# A minibinder against an SRPBCC domain protein

The surface covered by this binder combines a helix, neighbouring strands and several loops, where acidic side chains lie close to methionines and tryptophans. It belongs to an SRPBCC domain-containing protein from a Vulcanimicrobiota bacterium. All structures here are computed, and every statement about binding is a prediction drawn from a modelled interface rather than a measurement.

Target: MTNLQQPAAVPAIVLRRVYNAPRERVFAAWTNPDIAARFLGPGDTKAADITMDVKTGGAYSITMLSPEMGRLVARGTYLEVKAPERLVMTWSWEEDDPADEHESLLSLDFNERNGGTELVLTHEKLASVESRDRHEHGWTMIVDQLGSVVES

Starting binder, 71 residues: SEERRQELVAETKRLFAEAVGLYKKHGLKWPGNHSQPFTNIDGLPAEDAENAIAFLKELIEKYKAKAAAQQ

A model of the two together, with the target as the first chain:
């Protein structure tokens, strides 16, 4: 018996939102720690202690403070920084055991739309369908929260 | 069916609360790669709730094993 069943690929997350704000403002929200802290915490999670070296090869780190899940840290490296239209980064969470860490790929495209901005958020190479579902739920809240930050 | 979805949602809530209780009781940590919010469990589609249940059952087993190993 040589038929190895390949697991189904974990689907990418793709979210689209249009904001009544120029691309420069929406891009700055993702690249300025003080602004990012206002929306990167989904729901009752608070984003804090954000560091960002926003250049190709630069590192970033985001602490997430969840009432129920505790202190969690997302971090990675920027792979592409093309202001104001595109940002690509690796994305992983710190885990107790480094062997459990999993690197994924987050891409943001900021397209001009009638004086506003269409954000296309793509998150791929997630570890499992359940992890993908968790991330999609969080990103959905985050991109909705971003609207309040950039359209004020 | 909505009845089935509600059963899955109720089970998801119970397992989530159990997992949270275990990690806090035993000084463990929530896995970061599964950390985005469980804040709207009531709204989960049935398939998402099934996936969450499978994950939470596995996590609870892992937590119990880690707790036993601390003794």
């Amino acid at each position: 018996m040589t038929n190895l069943q390949q697991p189904a690929a974990v689907p990418a997350i793709v979210l689209r939102r249009v904001y009544n704000a120029p691309r420069e403002r929406v891009f700055a929200a993702w690249t300025n720690p003080d602004i990012a802290a206002r929306f990167l915490g989904p729901g009752d999670t608070k984003a804090a202690d954000i560091t960002m070296d926003v250049k190709t090869g630069g590192a970033y780190s985001i602490t997430m403070l969840s009432p129920e899940m505790g202190r969690l840290v997302a971090r990675g490296t920027y792979l592409e920084v093309k202001a104001p239209e595109r940002l690509v980064m690796t994305w992983s969470w710190e885990e107790d055991d480094p062997a459990d860490e999993h690197e994924s790929l987050l891409s943001l495209d900021f397209n001009e739309r009638n004086g506003g901005t269409e954000l296309v958020l793509t998150h791929e190479k997630l570890a499992s369908v359940e992890s993908r579902d968790r991330h999609e739920h969080g990103w959905t809240m985050i991109v909705d929260q971003l609207g309040s930050v950039v359209e004020s | 069916s909505e009845e089935r979805r509600q059963e899955l949602v109720a089970e998801t809530k119970r397992l989530f609360a159990e997992a949270v209780g275990l990690y806090k009781k035993h000084g463990l940590k929530w896995p970061g790669n599964h950390s985005q919010p469980f804040t709207n469990i009531d709204g989960l589609p049935a398939e998402d709730a099934e996936n969450a249940i499978a994950f939470l059952k596995e996590l609870i087993e892992k937590y119990k094993a880690k707790a036993a190993a601390q003794q």

The binder's first helix lies against target E68 and M69. A loop then passes target W93, E95 and D96, leading into a second helix beside target P42 and R134. The third helix reaches target E130. Every swap below is in the binder.

## Candidate 1: P37W

The thing to know about P37W is that it greatly weakens the predicted interaction. In the second helix, proline rests against target P42 and makes a backbone hydrogen bond to target R134. With tryptophan, no reliable pose emerges, so the large ring may be hard to accommodate in this starting design.

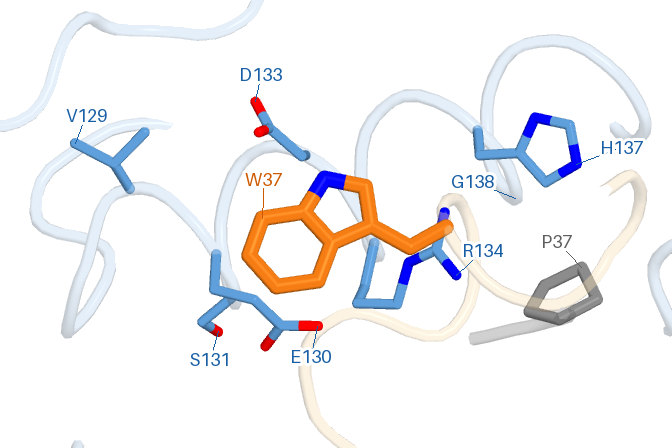
P37W overlaid on the earlier pose near target E130, R134 and H137, with the old side chain gray, the new one orange and target residues blue. Only one of the repeated predictions is pictured each time, with dashes for its possible hydrogen bonds; a bond that most other predictions lack is treated as absent in the text.

## Candidate 2: Q36W

The predicted consequence of Q36W is much weaker binding. The glutamine, also in the second helix, lies along target R134, H135 and G138. The bulkier replacement leaves the binder without a dependable placement, and there are no new contacts to explain why.

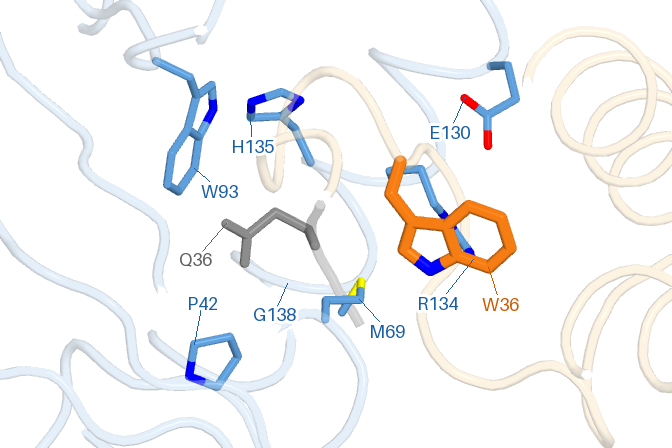
Q36W overlaid on the earlier pose near target R134, H135 and G138.

## Candidate 3: G32S

The computed verdict on G32S is strongly detrimental. This loop glycine hydrogen-bonds through its backbone to target W93 and E95, whereas the serine variant cannot be placed with confidence. Glycine permits backbone angles that other residues resist, and the loop may need that freedom.

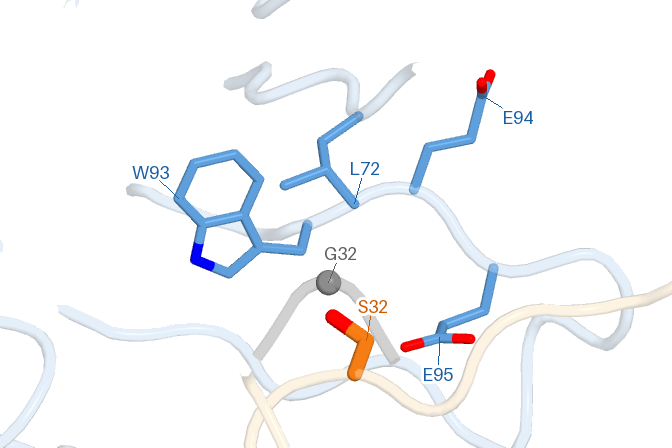
G32S beside target W93, E94 and E95.

## Candidate 4: N33W

The N33W variant's predicted affinity seems far lower than that of the best design so far. The loop asparagine makes backbone hydrogen bonds to target E95 and S131. Tryptophan instead lies against target E130, S131 and R134, and binder G32 loses its bond to target W93. Despite gains elsewhere, including a salt bridge from binder K29 to target E94, added bulk appears a poor exchange for the loop's hydrogen bonds.

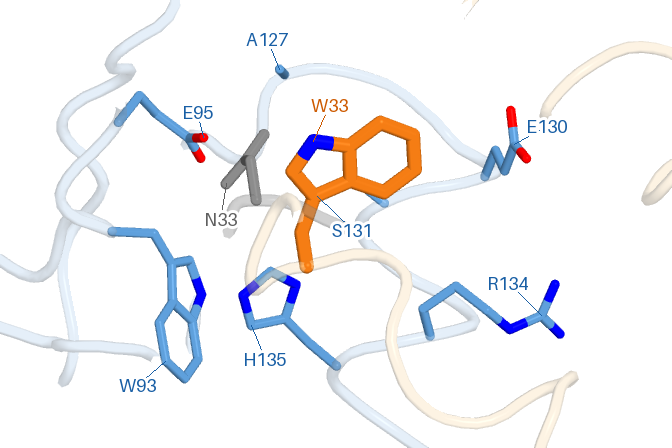
N33W among target E95, E130, S131 and R134.

## Candidate 5: K29R

What matters about K29R is that it strengthens the predicted interaction. The loop lysine touches target D96 and forms a salt bridge with it. Arginine keeps the touch but pairs with target E94, its broad charged group plausibly suiting this acidic stretch. Binder K24 gains a salt bridge to target E68 and binder N33 settles against target W93, although some hydrogen bonds from the loop are lost. K29R is carried forward.

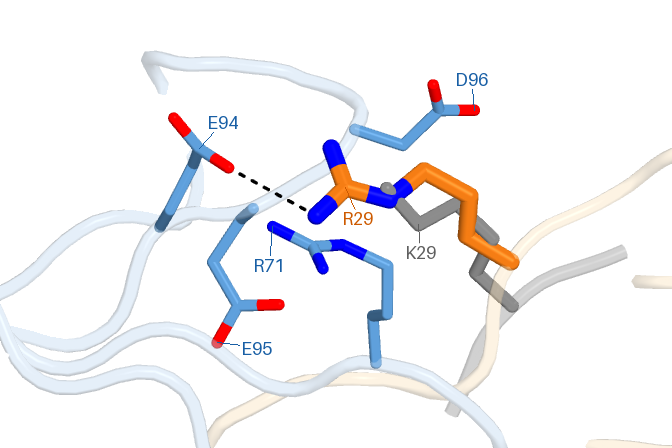
K29R beside target E94, E95 and D96.

## Candidate 6: T39V

T39V results in greatly weakened binding in the prediction. This second-helix threonine only grazes target P42, D44, T45, M69 and M141, yet valine yields no trustworthy pose. The two are similar in size, which suggests a role for the hydroxyl, but such faint contacts do not explain the loss.

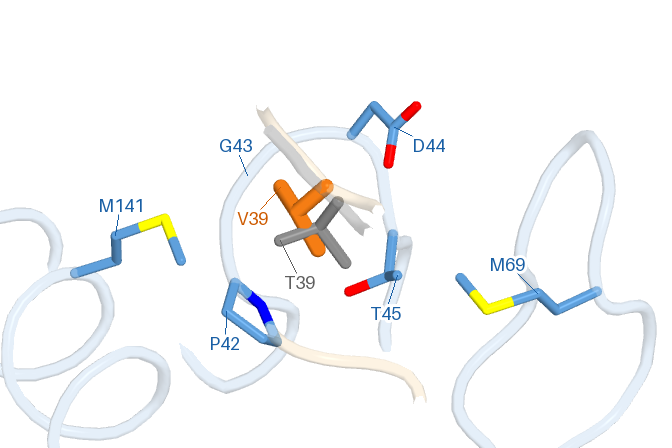
T39V overlaid on the earlier pose near target P42, D44 and T45.

## Candidate 7: P37W and N51E

The computed verdict on P37W with N51E is beneficial. Where proline touches target R134, tryptophan spreads across target E130, R134 and H137, offering a flat face to the helix's long side chains. Binder N33 and Q36 also gain hydrogen bonds to target H135. In the third helix, N51 has no lasting contact, and its replacement lies near target E130 and D133, whose like charges should repel it.

Both swaps are carried forward. P37W alone fares badly in the starting design, so the difference may involve N51E, the inherited K29R or both.

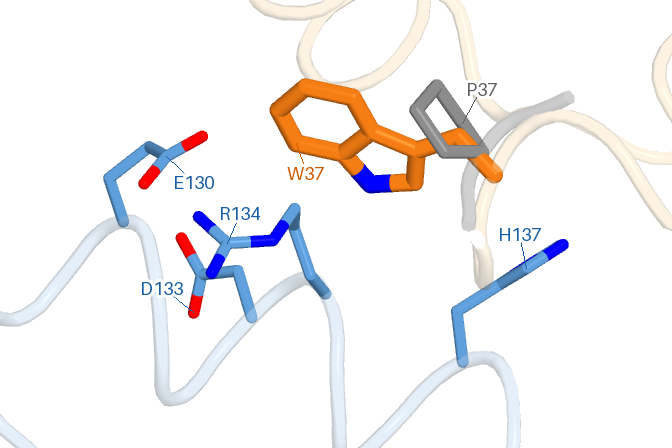
P37W beside target E130, D133, R134 and H137.

## Candidate 8: F16Y

Compared with the best design so far, F16Y appears to have far lower predicted affinity. Phenylalanine in the first helix rests on target E68 and M69. With tyrosine the binder adopts another pose, in which the ring touches target T56 and hydrogen-bonds to the backbone of target L79. The original site may have no good place for the extra hydroxyl.

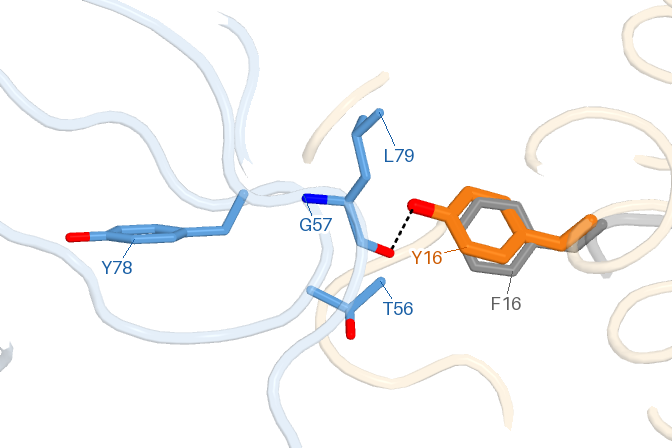
F16Y near target T56 and L79, with the old binder overlaid on the variant's pose.

## Candidate 9: N33V and W37N

The point about N33V with W37N is that the pair sharply weakens the predicted interaction. Asparagine 33 of the binder touches target W93 and hydrogen-bonds to target E95, R134 and H135, while binder W37 covers part of the target helix. The variant lacks both the amide at 33 and the ring at 37 and has no convincing pose. The blame cannot be divided between them.

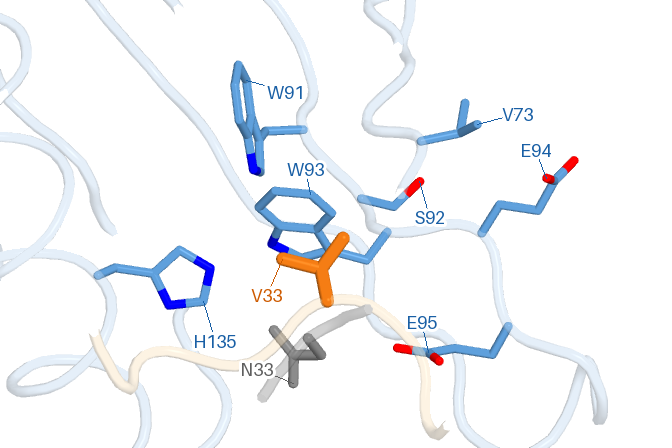
N33V overlaid on the earlier pose near target W93, E95 and H135.

## Candidate 10: N33G

The expected consequence of N33G is much weaker binding. Glycine has no side chain to rest on target W93 or bond to target H135, and the binder finds no reliable placement. Since both larger and smaller replacements fare badly, asparagine probably supplies a particular combination of size, polarity and loop shape.

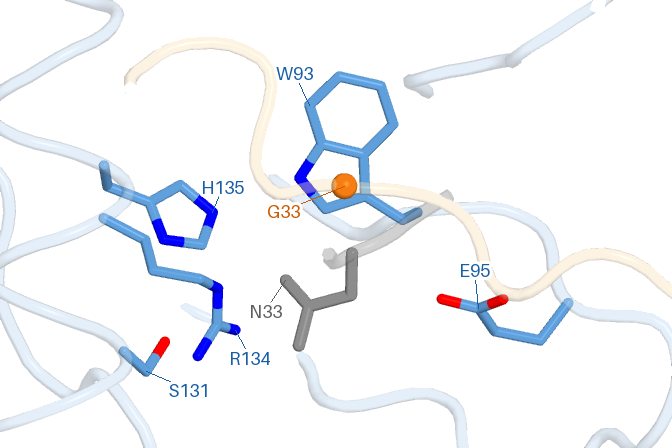
N33G overlaid on the earlier pose near target W93, R134 and H135.

## Candidate 11: W37R

For W37R, the modelled verdict is strongly detrimental. Tryptophan's contacts with target E130, R134 and H137 disappear, the pose changes, and arginine finds no steady partner. Acidic residues are nearby, but so is the positive target R134, and a flexible charged chain seems unable to stand in for the ring.

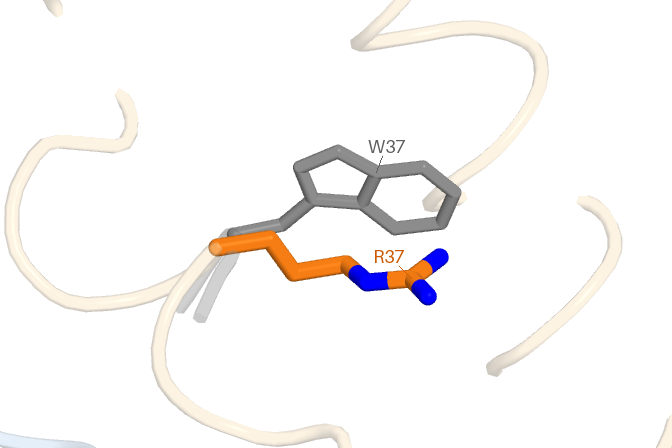
W37R with the old binder overlaid on the variant's pose and no target residue near enough to draw.

## Candidate 12: R29K and T39L

The R29K and T39L variant seemingly has far lower predicted affinity than the best design so far. Before the swaps, binder R29 forms a salt bridge with target D96. Binder T39 now sits against target P42 and T45, with a backbone hydrogen bond to target D44. Afterwards no dependable pose remains. Leucine may disturb that fit, but the return to lysine could also contribute.

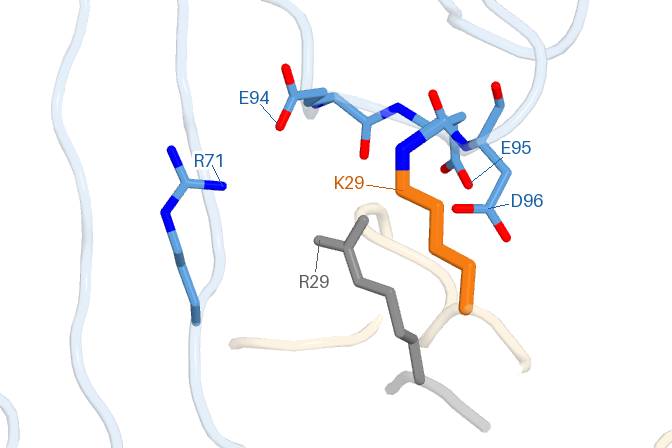
R29K beside target E94, E95 and D96.

## Candidate 13: Q36W

The thing to know about Q36W here is that it strengthens the predicted interaction. Glutamine hydrogen-bonds to target R134 and H135. Tryptophan gives up those bonds and nestles among target P42, M64, W91, W93, H135, G138, W139 and I142, a largely nonpolar pocket well suited to an aromatic ring. Binder S35 also touches target L72, and binder N40 gains a backbone hydrogen bond to target H137.

Q36W is carried forward. The same swap fares badly in the starting design, so the intervening changes presumably help the ring reach this pocket.

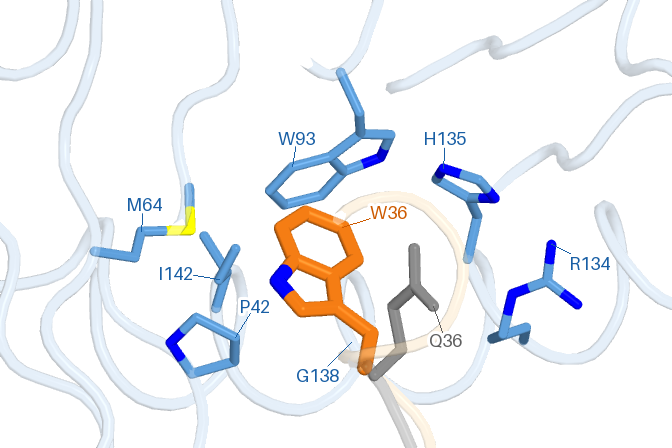
Q36W among target P42, M64, W93, H135 and I142.

## Candidate 14: R29K and S35F

R29K with S35F leads to weakened binding in the model. Arginine at this stage only touches target D96, and lysine adds a salt bridge to it. In the second helix, serine meets target M69 and L72, while phenylalanine also reaches target S66, G70 and R71. However, binder Y23 loses contact with target E68, and binder T39 with target P42. The ring may push its neighbours away, though neither swap is isolated here.

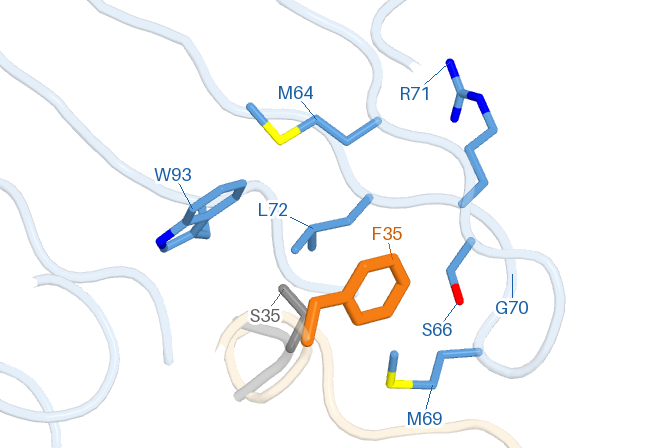
S35F beside target S66, M69, G70, R71 and L72.

## Candidate 15: H34I

The predicted verdict on H34I is strongly detrimental. The loop histidine lies against target R134, and isoleucine leaves the pose unresolved. A branched nonpolar side chain may suit this turn poorly, but that one contact hardly explains so large a loss.

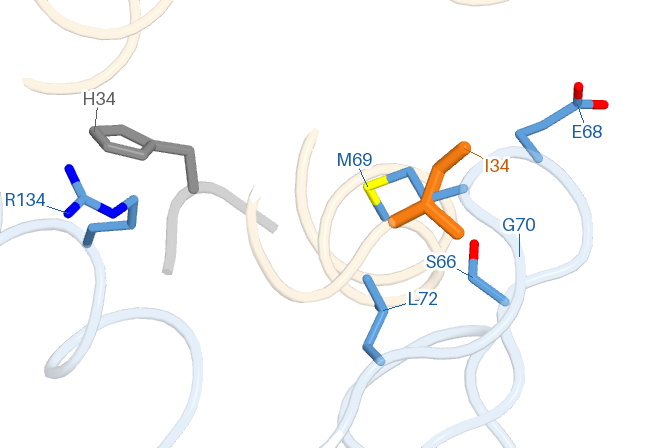
H34I overlaid on the earlier pose near target M69, L72 and R134.

## Candidate 16: W30F

The W30F variant's predicted affinity appears lower than that of the best design so far. Either ring at this loop position rests on target M69. Binder R29 gains a salt bridge to target E94 and a backbone hydrogen bond to target D96, but binder Y23 no longer leans on target E68. The larger ring may better support the packing around the methionine.

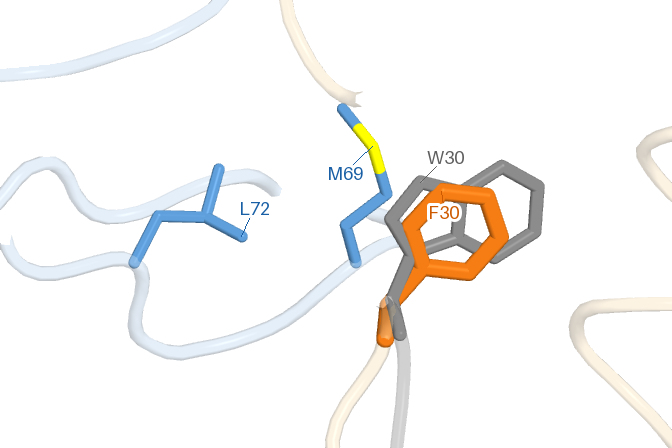
W30F beside target M69 and L72.

## The resulting design

Candidate 13 is the best overall, carrying K29R, Q36W, P37W and N51E. It has a confidently modelled interface and is predicted to bind far better than the starting design.

Final binder: SEERRQELVAETKRLFAEAVGLYKKHGLRWPGNHSWWFTNIDGLPAEDAEEAIAFLKELIEKYKAKAAAQQ

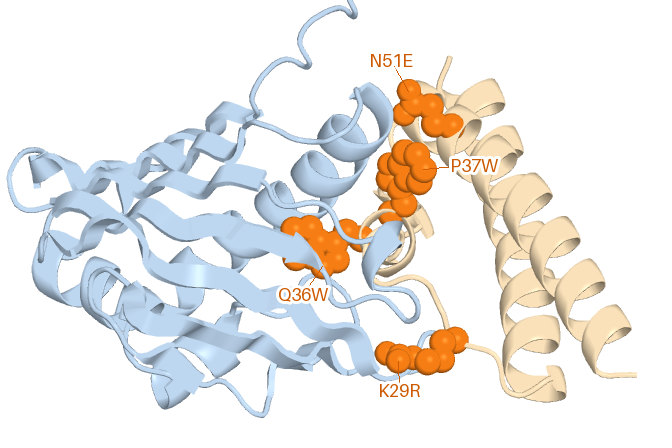
The final complex, with the target pale blue, the binder pale orange and the side chains that differ from the start as orange spheres.

## What this target wants

The predictions favor two neighbouring binder tryptophans: W36 in the pocket lined by target W91, W93 and W139, and W37 across target R134 and H137. Both depend on context, since neither helps when placed alone in the starting design. Binder E51 accompanies the gain at 37, but its own value is unproven and it remains near the like charge of target D133.

Around target E68 and M69, the models favor keeping binder F16, Y23 and W30, with K24 supplying a salt bridge. They prefer arginine at binder position 29, facing the target's acidic loop, followed by glycine at 32, asparagine at 33 and histidine at 34. Small polar S35 and T39 are the safer choices in the second helix.

The changes to avoid, on these predictions, are a hydroxyl on the ring at binder position 16, a smaller ring at 30, arginine at 37, valine at 39 and the replacements tried at 32 to 34. Extra contacts at one position are worth little if the rest of the binder loses its seat.